# Designing an antibody Fv against a Chloroflexota DUF5615 protein

The target is a DUF5615 domain-containing protein from a Chloroflexota bacterium.

Target sequence: MSQPKIRFYLDENMDPKISEQLRRRGLDALSARDVGLLNVADGVQLRFAAAHGRVLCSKDSDFADPANWVVKHDGIAYFPDRSVSIGYAINALLELYRKETAENLKNSLRYL

Starting Fv, numbered sequentially along each chain: VH: QVQLQQPGAELVKPGASVKLSCKASGYTLEIYYMHWVKQRPGRGLEWIGRIIPLVGITAYNEKFKSKATLTVDKPSSTAYMALSSLTSADSAVYYCARQAVDLSKGLDYWGQGTTLTVSS VL: QAVVTQESALTTSPGETVTLTCRSSTGDGDALRYTNWVQEKPDHLFTGLIGGATNRNPGVPARFSGSLIGDKAALTITGGQTEDEAIYFCALNIGPHWVFGGGTKLTVL

Predicted complex (target, then binder):
């Protein structure tokens, strides 16, 4: 019996090319641009990701503070270095996809 | 089976308000956006707006921003559009239509439409 | 404000291929990325055909295909049938908003 695969949701502060490249590699990834959620509050982004069973990928340090977790969620992948390259981010998310299960990421934070 | 059920007709007087309903069945409401569209004879289709049911966030065509208000009642799986200060220009057929949250997917299912008649 | 332009009417015959087009007044290629094609049959019967410019909705016959050609979105009906006589609307995503074209009346003789 296969485990559910990780599905990603990239916050507005992540380059949308990252989600495009992940999709080209067969991963299920959407960005805030892909879903029409630009310029919305952080709480909206987390609620959206959680409702759609997606790991929220973000450079925003507010998501690294559990006091800001307005809902139970399917995981947060946080990039503490705001200057990470697109290539670094893609490889970090591919590594997360390979090494983690969707279940292990529930209500969890990963620094990438 | 996915269905979007709308009342067939509404008759209202000028100056009144009306709340049009769209009851969704056969799918989980929060996985999709709900759009509202106006059709008048000879004028094609006009997009009114859409709502994200989970969070209640809306986007409106500027033409309708002071006319229409979109809401959702999640327990009843029903989307609503309230129209205010009705005039004869508001007489039209109004549709709800769903779209997956991934905007690369289509507006796949449409309601049958509610014919709104604004008449003295 | 953006205007979405479609042919007002086209005529085809059973078995023939016909292409309908949809263009934004802004000419922004990004606006075409989320093009929707919708069919209206008599008595206000609407069916979504294509989303994301190219993605056929489930249950839509394979003779319907969507594409991007230059600054236009296109709906091609390969081997059209008499039941394809309908009005076809496109809708473009322009910013957070959507704009419908005026619709193309397809006659199948």
């Amino acid at each position: 019996m296969s485990q559910p695969k990780i599905r990603f949701y990239l916050d507005e502060n992540m380059d949308p090319k990252i989600s495009e490249q992940l999709r080209r590699r067969g991963l299920d990834a959407l960005s805030a641009r892909d879903v029409g959620l630009l310029n919305v509050a952080d709480g909206v982004q987390l609620r959206f990701a959680a409702a759609h069973g997606r790991v929220l990928c973000s450079k925003d340090s507010d998501f690294a503070d559990p006091a800001n977790w307005v809902v139970k969620h399917d995981g947060i992948a946080y990039f503490p270095d705001r200057s990470v390259s697109i290539g670094y981010a893609i490889n970090a998310l591919l590594e997360l996809y390979r090494k983690e299960t969707a279940e292990n990421l529930k209500n969890s934070l990963r620094y990438l | 089976q996915v269905q979007l059920q709308q009342p067939g007709a509404e008759l209202v007087k000028p100056g009144a308000s009306v709340k049009l309903s769209c009851k969704a069945s056969g799918y989980t409401l929060e996985i999709y956006y709900m759009h509202w569209v106006k059709q008048r004879p000879g004028r094609g289709l006009e997009w009114i707006g859409r709502i994200i049911p989970l969070v209640g966030i809306t986007a409106y065509n500027e033409k309708f921003k002071s006319k229409a208000t979109l809401t959702v009642d999640k327990p009843s799986s029903t989307a609503y559009m309230a129209l205010s200060s009705l005039t004869s220009a508001d007489s039209a057929v109004y549709y709800c239509a769903r779209q997956a949250v991934d905007l690369s997917k289509g507006l796949d299912y449409w309601g049958q439409g509610t014919t709104l008649t604004v008449s003295s | 404000q953006a205007v979405v332009t479609q042919e007002s009417a086209l005529t085809t015959s059973p078995g023939e291929t016909v292409t309908l087009t949809c263009r934004s007044s802004t000419g922004d290629g990004d606006a075409l990325r989320y093009t929707n094609w919708v069919q209206e049959k008599p008595d206000h019967l609407f069916t979504g055909l294509i989303g994301g410019a190219t993605n056929r909705n489930p249950g839509v016959p394979a003779r319907f295909s969507g594409s991007l050609i230059g600054d236009k979105a296109a709906l091609t009906i390969t081997g059209g049938q008499t039941e394809d006589e309908a009005i076809y609307f496109c809708a473009l995503n322009i910013g957070p908003h959507w704009v419908f074209g005026g619709g193309t009346k397809l006659t199948v003789l």

All structures and binding outcomes here are computed, and none is measured.

## CDR-H1, CDR-L1 and neighbouring loops

What does VH Glu30→Gln + VL Arg33→Asn do?

Result: Computed binding falls sharply, and the mutant has no reliable placement. VH Glu30 has no lasting target contact, while VL Arg33 forms a salt bridge with target Asp34, close to the like-charged target Arg23. Neutral asparagine cannot keep that bridge, a possible cause, though both mutations remove a charge.

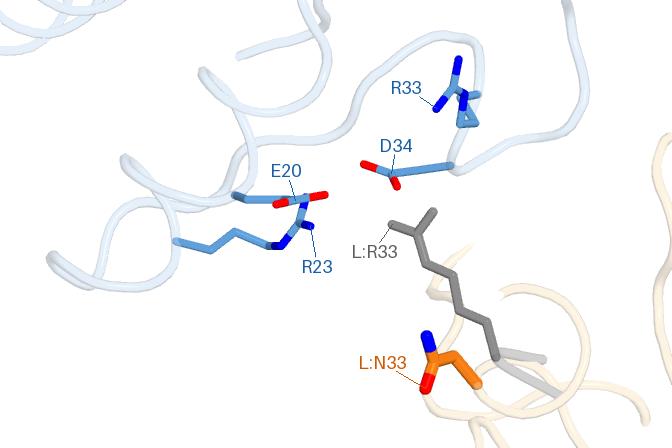
VL Arg33→Asn overlaid on the earlier pose near target Glu20, Arg23, Arg33 and Asp34, with the old side chain gray, the new one orange and target residues blue. Here and below, any dashes link polar atoms that lie close in one sampled model; the text counts only contacts that most of the models share.

How does VH Ile31→Pro + VH Tyr33→Phe + VL Arg33→Tyr fare?

Result: The combination is predicted to be very harmful, leaving the pose uncertain. VH Ile31 only grazes target His52, but VH Tyr33 lies against target Phe48 and hydrogen-bonds to the Val35 backbone. The mutant gives up that hydroxyl and the VL salt bridge while constraining CDR-H1 with proline, so the cause cannot be singled out.

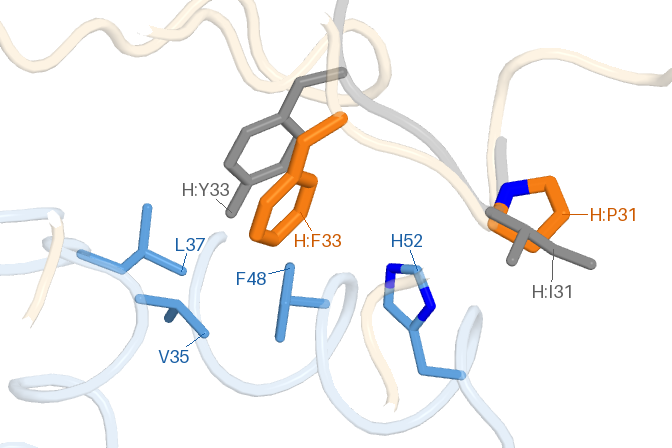
VH Tyr33→Phe and VH Ile31→Pro with target Val35, Leu37, Phe48 and His52.

What about VH Ile52→Pro + VH Asp102→Glu?

Result: Computed binding goes far down, with no dependable pose. In the starting design, VH Ile52 rests against target Leu37 and VH Asp102 against target Leu30. Proline may distort CDR-H2, or the longer glutamate may fit poorly.

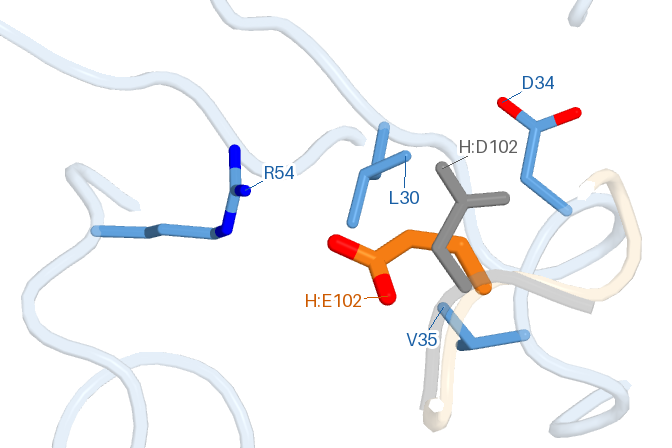
VH Asp102→Glu with target Leu30, Asp34, Val35 and Arg54.

What happens with VH Tyr33→Leu alone?

Result: This mutation is predicted to be very harmful, and the Fv no longer docks convincingly. Leucine offers neither a ring for target Phe48 nor a hydroxyl for the Val35 backbone. With the surrounding residues unchanged, its branched shape seems a poor substitute.

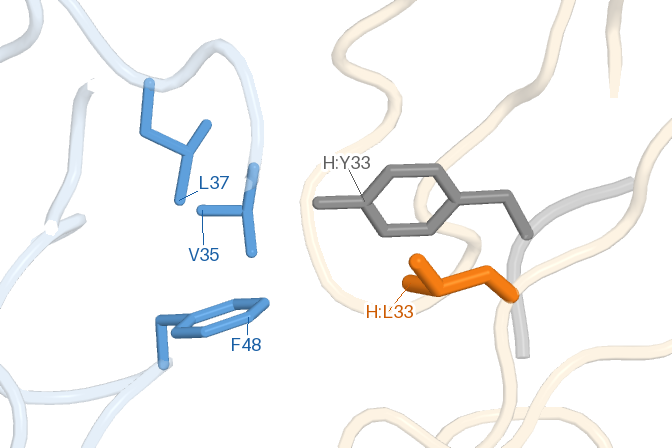
VH Tyr33→Leu with target Val35, Leu37 and Phe48.

Where does VH Tyr33→Phe + VL Arg33→Asn lead?

Result: Computed binding goes down. VH Phe33 touches target Val35 and Phe48 without the hydrogen bond, and VL Asn33 loses the salt bridge. The pose shifts: VH Ile52 reaches target Phe48, and VH Ile57 trades target Val44 for Leu37. VH Asp102 leaves target Leu30 for the like-charged Asp28, and VH Leu103 loses its backbone bond to target Asp34. The lost polar contacts plausibly outweigh the new packing.

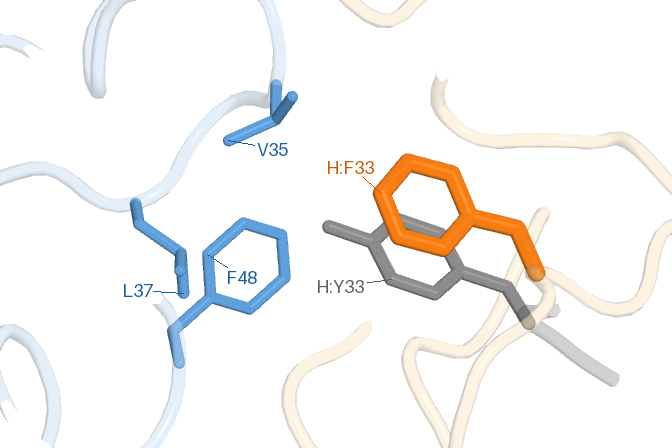
VH Tyr33→Phe with target Val35, Leu37 and Phe48.

How does VH Tyr33→Ser + VH Ile52→Leu compare?

Result: The pair is predicted to be helpful and becomes the best design so far. VH Ser33 makes no lasting contact, while VH Leu52 keeps the contact with target Leu37. VH Leu54 gains target His52, and VL Arg33 escapes the repulsion of target Arg23. The tyrosine's hydrogen bond is therefore dispensable in this setting. A small residue may let CDR-H2 settle better, but neither mutation is tested alone.

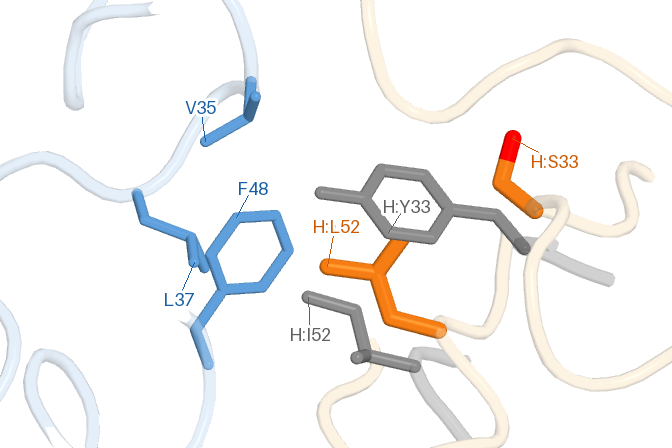
VH Ile52→Leu and VH Tyr33→Ser with target Val35, Leu37 and Phe48.

## CDR-L3 and the VH loops

What comes of adding VH Ile31→Lys + VH Gly106→Ala + VL Pro96→Asn?

Result: Computed binding goes up, and all three mutations are carried forward. VH Lys31 drops the faint contact with target His52, and VH position 106 stays off the target. Unlike the proline, VL Asn96 engages a target loop, touching Gly36 and hydrogen-bonding to the Leu38 backbone, a natural partner for an amide. VL Asp30 also gains a salt bridge with target Arg33, and VL Tyr34 settles against target Arg33 and Asp34. The credit belongs to the set.

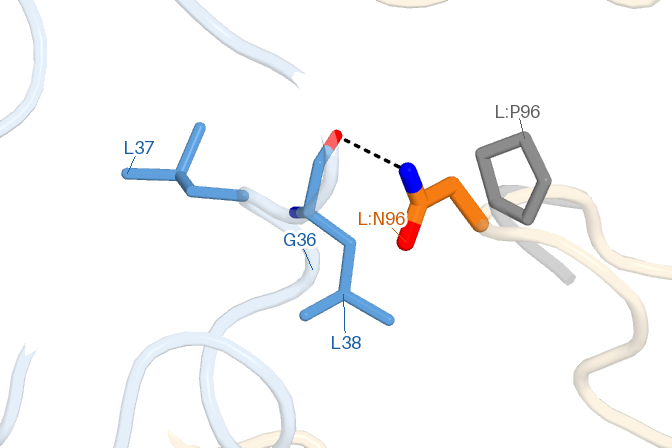
VL Pro96→Asn with target Gly36, Leu37 and Leu38.

What is the effect of VH Val55→Phe + VL Asn96→Thr?

Result: Against the best design so far, computed binding drops steeply. VH Phe55 still touches target Arg47 but lacks the backbone hydrogen bond that Val55 makes to it. The shorter VL Thr96 loses target Gly36 and Leu38, and VH Leu52 loses a contact it has acquired with target Phe48. Both chains give up some grip.

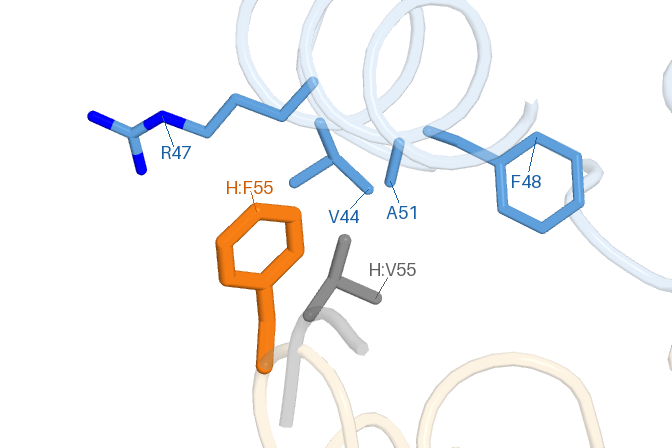
VH Val55→Phe with target Val44, Arg47, Phe48 and Ala51.

And VH Asp102→Trp + VL Asn93→Ser + VL Asn96→Ser?

Result: These are predicted to be very harmful, and no trustworthy pose emerges. VL Asn93 hydrogen-bonds to target Arg33, and VL Asn96 to the target Leu38 backbone. Serines may be too short to do the same, while tryptophan may crowd the spot beside target Leu30.

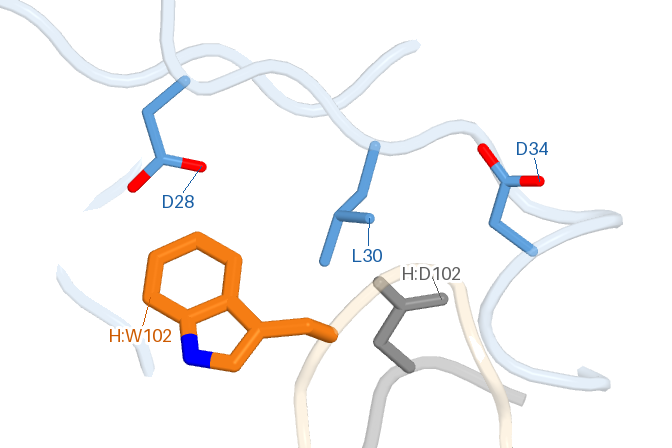
VH Asp102→Trp overlaid on the earlier pose near target Asp28, Leu30 and Asp34.

## CDR-H2 and CDR-L1

What does VH Arg50→Pro + VL Arg33→Tyr change?

Result: Computed binding goes down. In the best design so far, VH Arg50 hydrogen-bonds to the backbone of target Val35 and Gly36, and VL Arg33 pairs with target Glu20. Neither replacement holds a contact. VL Tyr34 gains a hydrogen bond to target Arg33 as VL Asn93 loses one. The long, positive arginines seem better suited to these backbone oxygens and acidic groups.

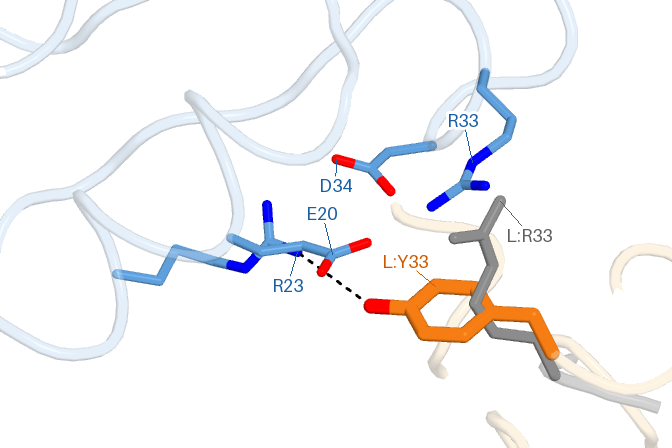
VL Arg33→Tyr with target Glu20, Arg23, Arg33 and Asp34.

How about VH Leu54→Trp + VH Ile57→Arg?

Result: A large loss of binding is predicted, with the placement unresolved. VH Leu54 sits against target Ala51 and His52, and VH Ile57 against Val44, all on a helix. Tryptophan may be too bulky there, and arginine would bring positive charge to a nonpolar spot near target Arg47.

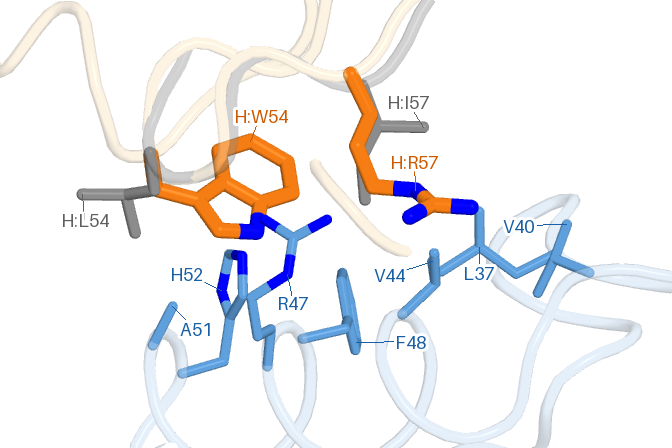
VH Leu54→Trp and VH Ile57→Arg overlaid on the earlier pose near target Val44, Arg47, Phe48, Ala51 and His52.

What does VH Val55→Phe do by itself?

Result: It is predicted to be very harmful even with VL Asn96 intact. Again the contact with target Arg47 survives without its backbone hydrogen bond, and VH Leu52 comes away from target Phe48. The ring probably pushes CDR-H2 out of position, which could be enough to explain the earlier double mutant.

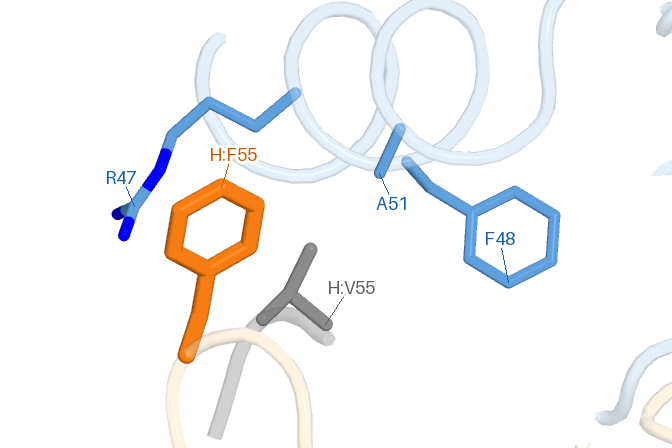
VH Val55→Phe with target Arg47, Phe48 and Ala51.

What follows from VH Arg50→Lys + VH Ile57→Thr + VL Tyr34→Leu?

Result: Computed binding falls a long way. VH Lys50 misses the target Val35 and Gly36 backbone, suggesting that charge alone cannot replace arginine. VH Thr57 loses target Val44, and VL Leu34 loses the tyrosine's contact with target Arg33 and its hydrogen bond to Asp34. VH Val101 gains target Val35, but bonds from VH Val55 to target Arg47, VL Arg33 to target Glu20 and VL Asn93 to target Arg33 disappear.

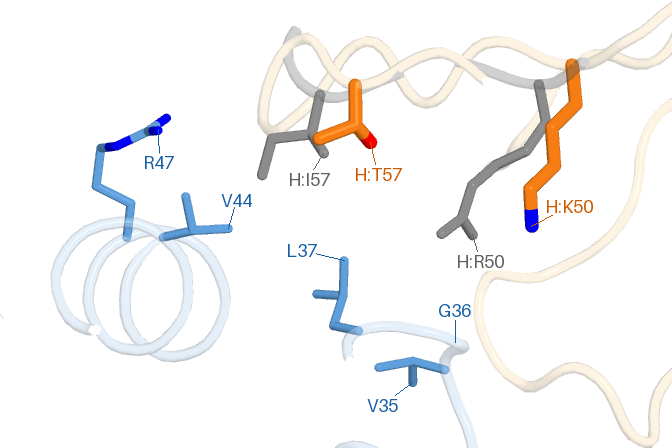
VH Ile57→Thr and VH Arg50→Lys with target Val35, Gly36, Leu37, Val44 and Arg47.

## Around target Arg33 and Phe48

What happens with VL Ile94→Pro?

Result: The mutation is predicted to be helpful, giving a new best design so far. VL Ile94 has no lasting contact, and the proline only brushes target Arg33. However, neighbouring VL Gly95 gains a backbone hydrogen bond to that arginine, so proline probably works by shaping CDR-L3.

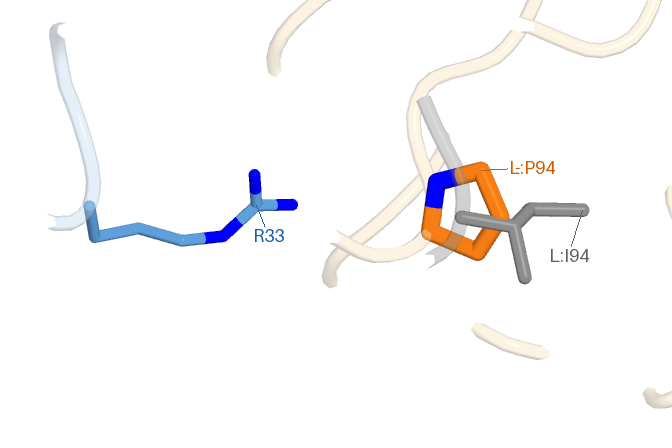
VL Ile94→Pro with target Arg33.

How does VH Arg50→Leu + VH Val101→Thr + VL Tyr34→His turn out?

Result: Computed binding goes down heavily, and the pose becomes unreliable. Leucine cannot supply the hydrogen bond from VH Arg50 to the target Gly36 backbone. Threonine puts a hydroxyl where VH Val101 meets target Phe48 and His52, and histidine may not reach target Asp34 as VL Tyr34 does. Any of these could contribute.

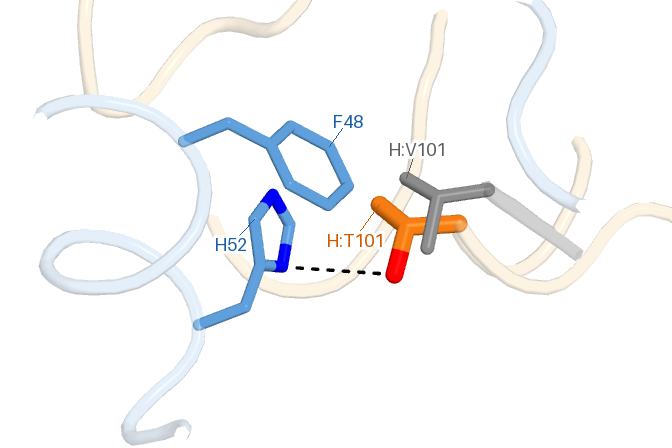
VH Val101→Thr with target Phe48 and His52.

## The whole interface

The best design overall carries VH Ile31→Lys + Tyr33→Ser + Ile52→Leu + Gly106→Ala and VL Ile94→Pro + Pro96→Asn. Its predicted binding is far better than that of the start, and its interface is modelled with confidence.

Final sequence: VH: QVQLQQPGAELVKPGASVKLSCKASGYTLEKYSMHWVKQRPGRGLEWIGRILPLVGITAYNEKFKSKATLTVDKPSSTAYMALSSLTSADSAVYYCARQAVDLSKALDYWGQGTTLTVSS VL: QAVVTQESALTTSPGETVTLTCRSSTGDGDALRYTNWVQEKPDHLFTGLIGGATNRNPGVPARFSGSLIGDKAALTITGGQTEDEAIYFCALNPGNHWVFGGGTKLTVL

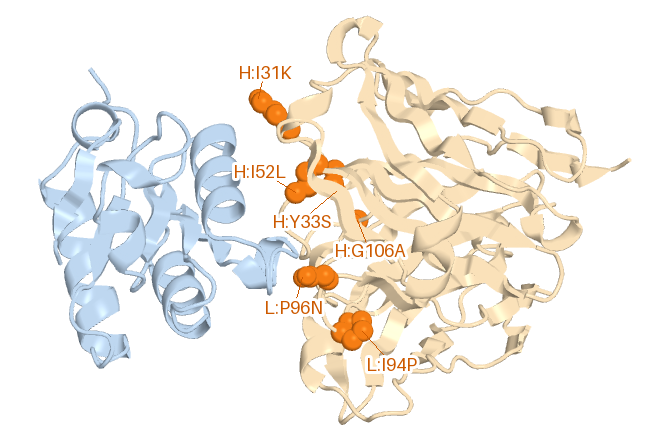
The final complex, with the target pale blue, the binder pale orange and side chains that differ from the start as orange spheres.

Along the target's helix and nearby loop, the predictions favor moderate-sized aliphatic side chains: VH Leu52 against Leu37 and Phe48, VH Leu54 against Ala51 and His52, VH Ile57 against Val44, and VH Val101 against Phe48 and His52. They also favor a compact valine at VH 55, and a small serine at VH 33 when paired with Leu52.

From target Arg33 to Leu38, they favor well-placed polar partners. VL Asp30, Asn93 and the Gly95 backbone, helped by Pro94, hold target Arg33. VL Tyr34 and the VH Leu103 backbone bond to target Asp34, while VH Arg50 and VL Asn96 bond to the backbone of target Gly36 and Leu38, respectively. VL Arg33 bridges target Glu20 and Asp34 despite nearby target arginines, and VH Asp102 rests against target Leu30.

The clearest things to avoid are phenylalanine at VH 55 and, in the starting context, leucine at VH 33. The predictions also disfavor replacing VH Arg50, VL Arg33 or VL Tyr34, shortening the CDR-L3 asparagines, enlarging VH 54 or 102, and making VH 57 or 101 polar, though that evidence comes only from combined mutations.